# Side-chain changes in a nanobody against the phosphocarrier protein HPr

The site considered here on HPr, a phosphocarrier protein from Bacillota, sets exposed hydrocarbon side chains among polar and charged groups. A binder must cover the former while compensating the latter for any water it displaces. All structures and effects on binding described here are computed estimates, presumably reasonable but never measured.

Target sequence: MKSKIVEVKNATGLHARPASGFAKLATAQKCEVFLEKDGNKINAKSILGILTLAIGQGSKVTIITDGVNEEASLKELVDFVGQLED

Starting nanobody: QVQLVESGGGMVQPGGSLRLSCAASGFTLSDFNASWVRRAPGKGPEWVSTINSITGSPSYADSVKGRFTISRDNAKNTLYLQMNSLKPEDTALYYCATEHLRGKIFEVHWGQGTQVTVSS

Co-folded model of the target and the binder:
């Protein structure tokens, strides 16, 4: 299991299209993928899961990968969040 | 016309069990990720469980792991949530929802919800 805290800097955060993009990327990973914010941990392969966290601009969230290729998967997911545009 | 209708809620004592049902019509339930989301009084929505449309694999929030089981019956086009060892903290309005993603278009279809109350 690997994890990293990231700050979400894009204006829309992980809502709507960014949420669906993150979930699609997470679904492509061989490992389990979770997001955690304010003590709430959800399955990041579910768009509905992501949306319940209400992640806006400036939010700090923990990305968690657990399983096959967890280190590489974590890097890819962290990079996705860092590259989000409005 | 897409419709989701929940049932099976009610009042139960702590330690009890309930089985929620969500009957889908107007689409094939197994084609889409399906979730249970709950809303406790005065709180925002809380993700409870998802069953993946492609793999059929379930996932659960930590607060319900080992107590709740999500399943579906494809012949009846129905999603279930078996809830065991219920606690007062599980009191909420429980919604069934499906995620419909086609390219860049994203829609969530919700049921009306079914109330679960866990109280002495």
């Amino acid at each position: 299991m690997k994890s990293k805290i990231v700050e979400v800097k894009n204006a829309t955060g992980l809502h709507a299209r960014p949420a669906s993009g993150f979930a699609k990327l997470a679904t492509a990973q061989k490992c389990e993928v979770f997001l955690e914010k304010d003590g709430n941990k959800i399955n990041a392969k579910s768009i509905l899961g992501i949306l319940t966290l209400a992640i806006g601009q400036g939010s700090k969230v923990t990305i968690i990968t657990d399983g096959v290729n967890e280190e590489a998967s974590l890097k890819e997911l962290v990079d996705f969040v860092g590259q989000l545009e409005d | 016309q897409v419709q989701l209708v929940e049932s099976g809620g009610g009042m139960v004592q702590p330690g009890g069990s309930l089985r929620l049902s969500c009957a889908a019509s107007g689409f094939t339930l197994s084609d889409f990720n399906a979730s249970w989301v709950r809303r406790a009084p005065g709180k925002g929505p809380e993700w409870v469980s998802t069953i993946n449309s492609i793999t059929g694999s379930p996932s659960y929030a930590d607060s319900v792991k080992g107590r709740f089981t999500i399943s579906r019956d494809n012949a009846k086009n129905t999603l279930y949530l078996q809830m065991n060892s219920l606690k007062p903290e599980d009191t909420a309005l429980y919604y069934c929802a499906t995620e419909h993603l086609r390219g860049k278009i994203f829609e969530v279809h919700w049921g009306q919800g079914t109330q679960v109350t866990v109280s002495s």

Numbering is sequential along each chain. Initially, binder T50 and E99 hydrogen-bond to target S46, and binder S59 to target N43. The nanobody's third binding loop, CDR3, covers target I47 and L48. Each variant is built on and compared with the best design so far, called the reference.

## 1. K to D at position 104

The binder bearing this CDR3 change is predicted to far outperform the reference. K104 only grazes target R17, whereas D104 forms a salt bridge with target K24. An acid probably suits this basic patch better than another positive charge. Binder I105 also gains contact with target R17, while binder F106 trades target L51 for K24 and a backbone hydrogen bond to S20. The change is kept.

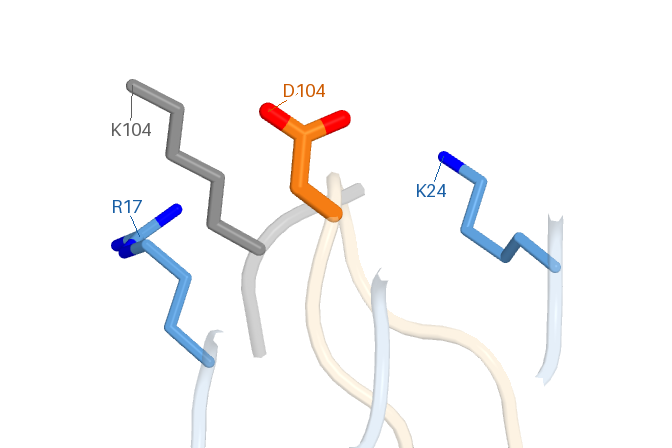
K to D at position 104 beside target R17 and K24, with the old side chain gray, the new one orange and target residues blue. These views use one predicted model apiece and draw its polar contacts as dashes; some don't hold up in repeat predictions, and the text doesn't count them.

## 2. E to D at position 99, F to I at position 106

Carrying these changes, the binder is expected to bind far worse than the reference. The shorter D99 still hydrogen-bonds to target S46 but no longer to the I47 backbone. Binder I106 lacks the phenylalanine's contact with target K24 and its backbone bond to S20. Reduced reach at either position may be responsible.

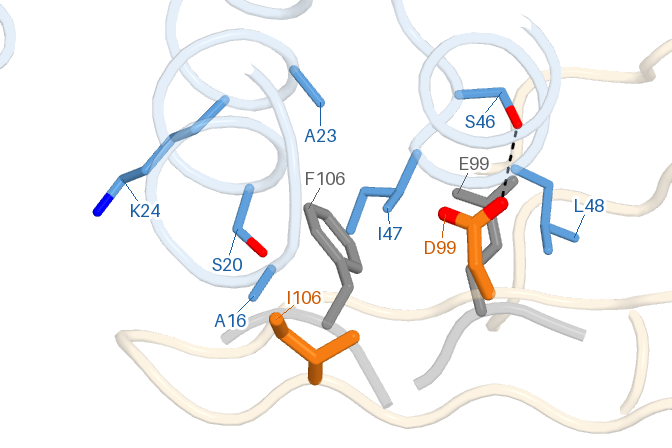
E to D at position 99 and F to I at position 106, with target S20, K24, S46 and I47.

## 3. N to Y at position 33, T to H at position 50

If tested, this variant should come out far behind the reference. Y33 rests against target K45, which the asparagine hardly reaches. H50 contacts target N43 and S46 but gives up the threonine's hydrogen bond to S46, and binder F106 loses its bond to target S20. Added bulk seems a poor exchange for these polar contacts.

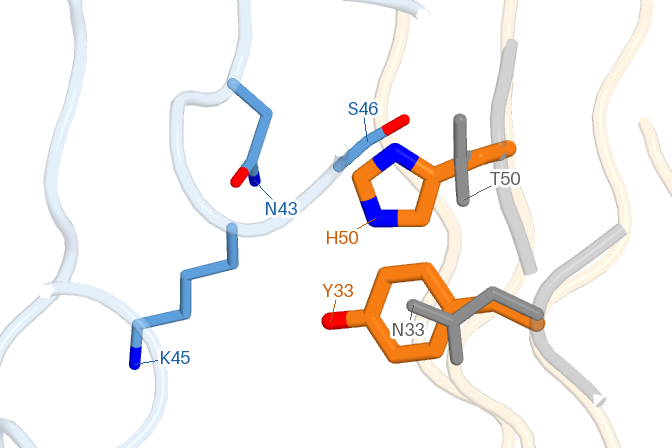
N to Y at position 33 and T to H at position 50, with target N43, K45 and S46.

## 4. A to R at position 97, G to S at position 103

Predicted binding after these changes is far worse than that of the reference, and no reliable complex emerges. In the reference, A97 touches target L48, while G103 has no lasting target contact. A long, charged arginine may fit badly beside the leucine, although the serine could also disturb the loop.

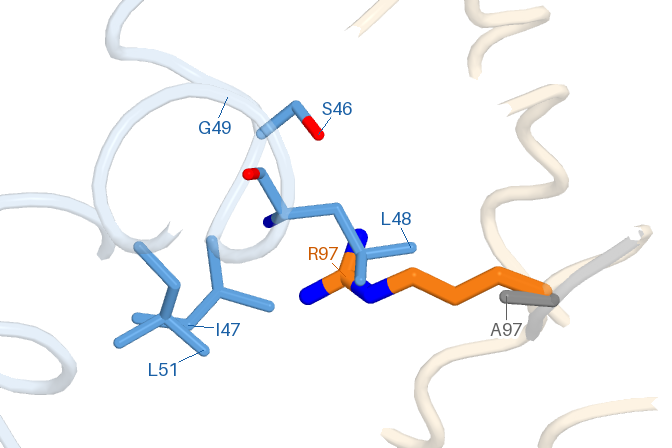
A to R at position 97, overlaid on the reference pose near target I47, L48 and G49.

## 5. I to W at position 105, V to Y at position 108

The binder bearing this pair is predicted to underperform the reference by a wide margin. Y108 extends from target L48 to L51, but W105 abandons target R17 and merely brushes S20. Binder F106 also loses its backbone hydrogen bond, suggesting that the larger rings unsettle CDR3.

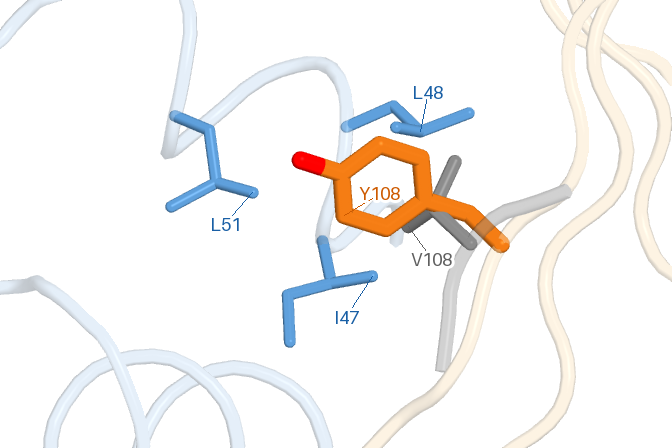
V to Y at position 108, with target I47, L48 and L51.

## 6. E to L at position 99, I to T at position 105

With these changes, the binder is expected to bind far worse than the reference, and its placement is uncertain. Leucine cannot reproduce the hydrogen bonds from binder E99 to target S46 and the I47 backbone, and threonine offers target R17 less hydrocarbon than isoleucine does. Either loss could contribute.

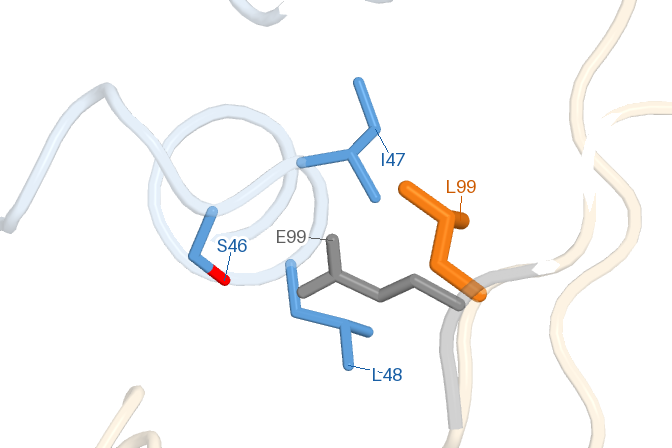
E to L at position 99, overlaid on the reference pose near target S46, I47 and L48.

## 7. I to V at position 105, F to M at position 106

In a test, this variant should fall far behind the reference. V105 makes no persistent contact with target R17. M106 lies against target I47 and L51, without the phenylalanine's contacts to S20 and K24. A flexible chain may span these helical residues less well than a flat ring.

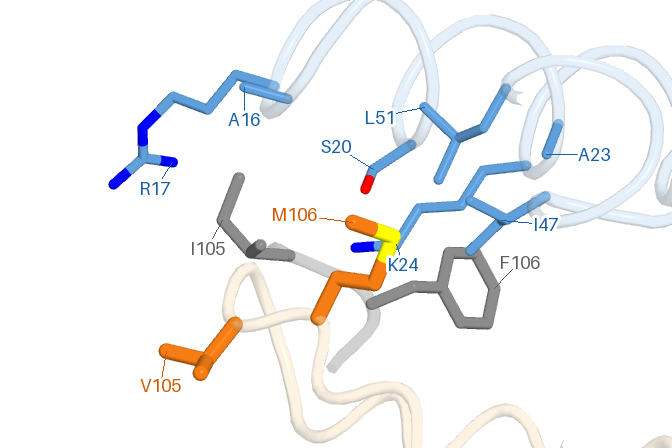
I to V at position 105 and F to M at position 106, with target R17, S20, K24, I47 and L51.

## 8. S to E at position 59, D to P at position 104

Computed binding after these changes is much poorer than that of the reference, with no dependable bound arrangement. Proline removes the charge that pairs with target K24 and constrains the backbone. Glutamate replaces a small hydrogen-bond partner of target N43. Their effects cannot be separated.

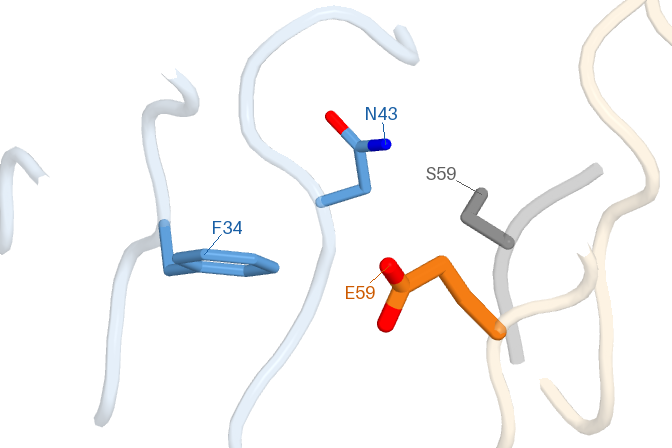
S to E at position 59, with target F34 and N43.

## 9. N to L at position 52, V to I at position 108

The binder bearing these changes is predicted to outperform the reference. In CDR2, N52 has no consistent partner, whereas L52 lies against target K45, plausibly along the lysine's hydrocarbon stem. I108 preserves the contact with target L48 and adds one carbon. Either may improve hydrophobic packing, and both are carried forward.

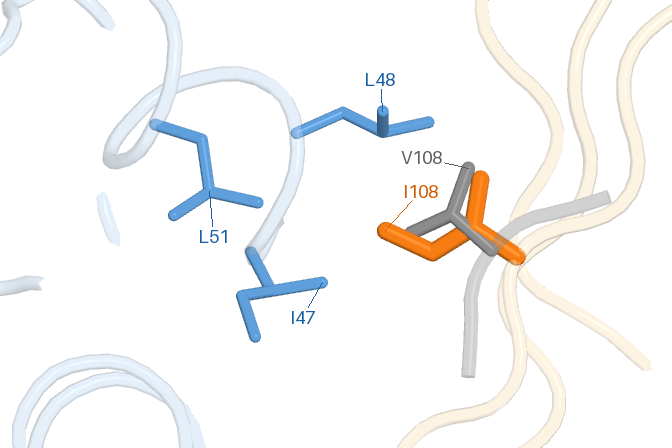
V to I at position 108, with target I47, L48 and L51.

## 10. I to V at position 105, F to Y at position 106

Carrying this pair, the binder is expected to bind better than the reference. In that reference, I105 only skims target R17, and F106 contacts target S20 and I47. V105 now settles against target R17, while Y106 regains target K24 and the backbone bond to S20. Binder I108 also reaches target I47. The same valine accompanies methionine in variant 7, suggesting that the outcome depends on its neighbour at 106. Both changes are kept.

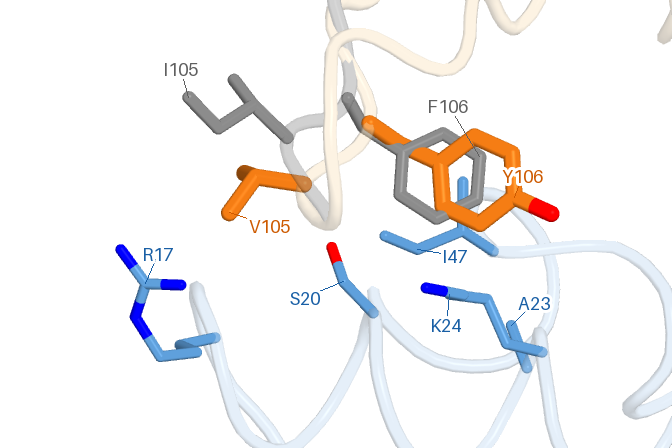
I to V at position 105 and F to Y at position 106, with target R17, S20, K24 and I47.

## 11. L to I at position 101, D to K at position 104

If tested, this variant should trail the reference badly. Binder residue 101 shifts from target K24 to I47. Lysine at 104 removes the salt bridge, which in this reference involves target R17, and binder Y106 loses its backbone bond. Charge repulsion is a likely contributor, consistent with variant 1.

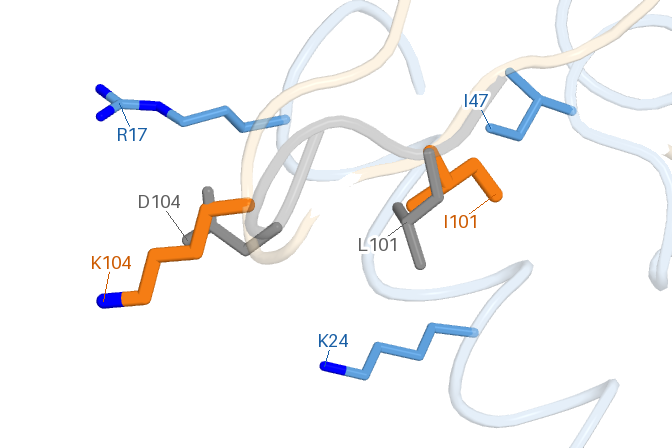
L to I at position 101 and D to K at position 104, with target R17, K24 and I47.

## 12. L to Y at position 52, S to Q at position 59

Modelled binding after these changes is far worse than that of the reference. Both new residues hydrogen-bond to target N43, and Y52 still contacts target K45. However, binder N33 loses a hydrogen bond to the target K45 backbone, and binder T50 loses one to target S46. The larger side chains may displace their neighbours.

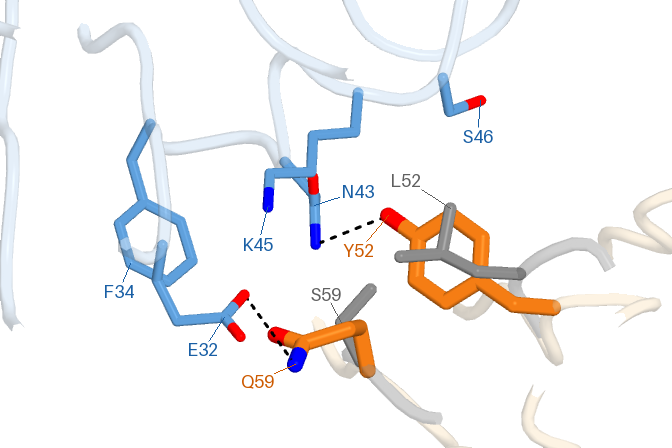
L to Y at position 52 and S to Q at position 59, with target N43, K45 and S46.

## 13. S to K at position 35, S to E at position 59

The binder bearing these changes is predicted to fall far short of the reference and cannot be placed reliably. In the reference, S35 touches target L48 and S59 bonds to target N43. Long, charged replacements may crowd these sites or be costly to bury.

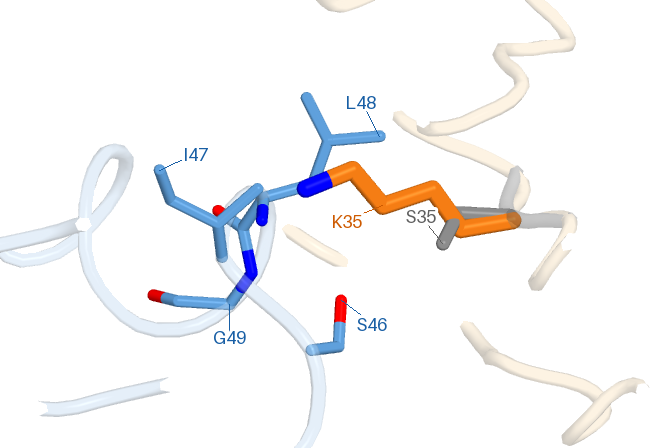
S to K at position 35, overlaid on the reference pose near target S46, L48 and G49.

## 14. D to W at position 104, I to V at position 108

With this pair, the binder is expected to bind much more weakly than the reference. W104 rests on target R17 but cannot form a salt bridge, while V108 retains target L48 and loses I47. The result again suggests that charge matters at 104, though reduced packing may contribute.

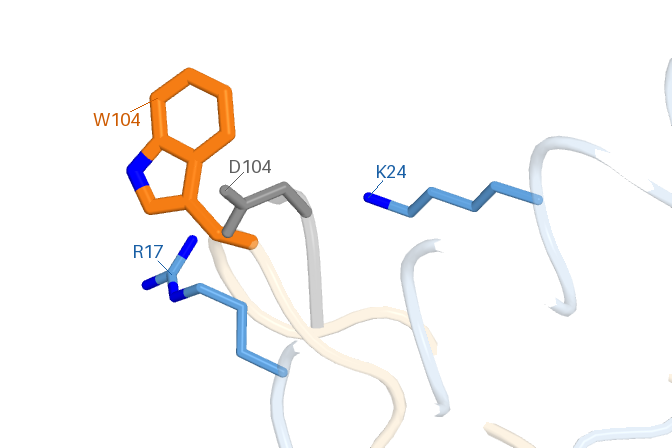
D to W at position 104, with target R17 and K24.

## 15. T to Y at position 50, V to W at position 105

If tested, this variant should finish far behind the reference. Y50 bonds to the target K45 backbone instead of S46, while binder N33 and L52 lose their contacts with that lysine. W105 only grazes target R17, where valine packs. The rings appear to disrupt more than they add.

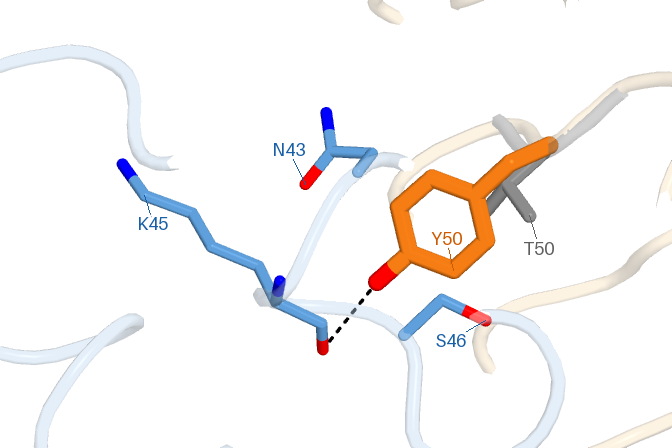
T to Y at position 50, with target N43, K45 and S46.

## 16. A to L at position 97, Y to G at position 106

Predicted binding after these changes is far worse than that of the reference, and the complex is poorly defined. Glycine removes the ring spanning target S20, K24 and I47 and may loosen CDR3. Leucine adds bulk near target L48, which may be hard to accommodate.

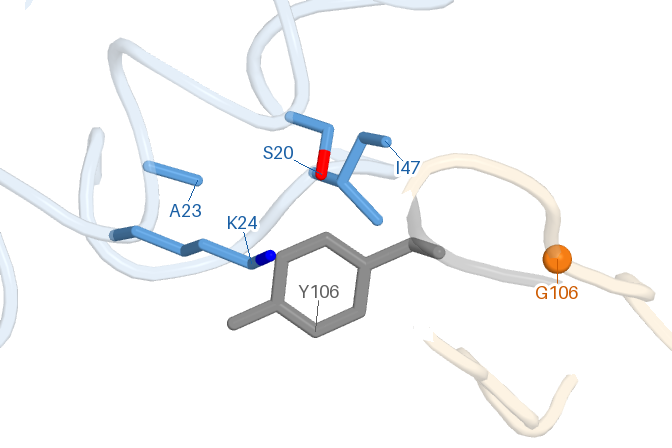
Y to G at position 106, with target S20, A23, K24 and I47.

## The final design and what the site favors

Variant 10 is the best overall and is predicted to bind far better than the start. It carries the changes to L52, D104, V105, Y106 and I108, and its interface is modelled with confidence.

Final sequence: QVQLVESGGGMVQPGGSLRLSCAASGFTLSDFNASWVRRAPGKGPEWVSTILSITGSPSYADSVKGRFTISRDNAKNTLYLQMNSLKPEDTALYYCATEHLRGDVYEIHWGQGTQVTVSS

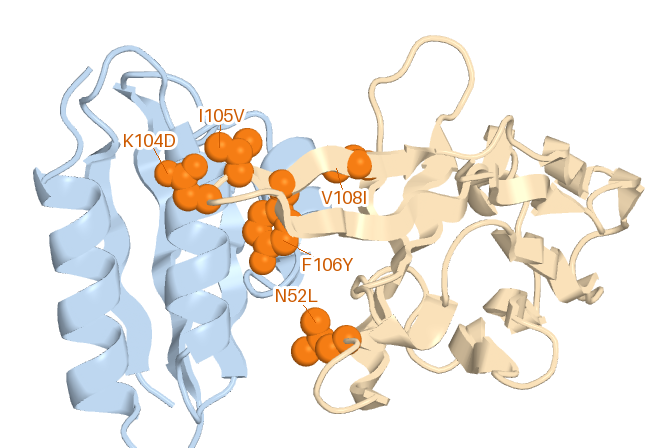
The final complex, with the target pale blue, the binder pale orange and side chains that differ from the start as orange spheres.

The predictions favor aspartate at binder position 104, facing target R17 and K24, the only preference isolated by a single change. Paired changes point to an aromatic ring at 106 across target S20, K24 and I47. They also favor aliphatic side chains at 52, 105 and 108, against target K45, R17 and the I47–L48 pair respectively.

The favored polar core retains binder E99 and T50 at target S46, with E99 also bonding to the target I47 and L48 backbone. Binder S59 holds target N43, and binder N33 the target K45 backbone. Framework W47 and W110 supply packing but are never varied.

The variants that fare poorly suggest avoiding positive charge at 104, a shorter or nonpolar residue at 99, tryptophan at 105, and enlargement of the small residues at 35, 50, 59 and 97.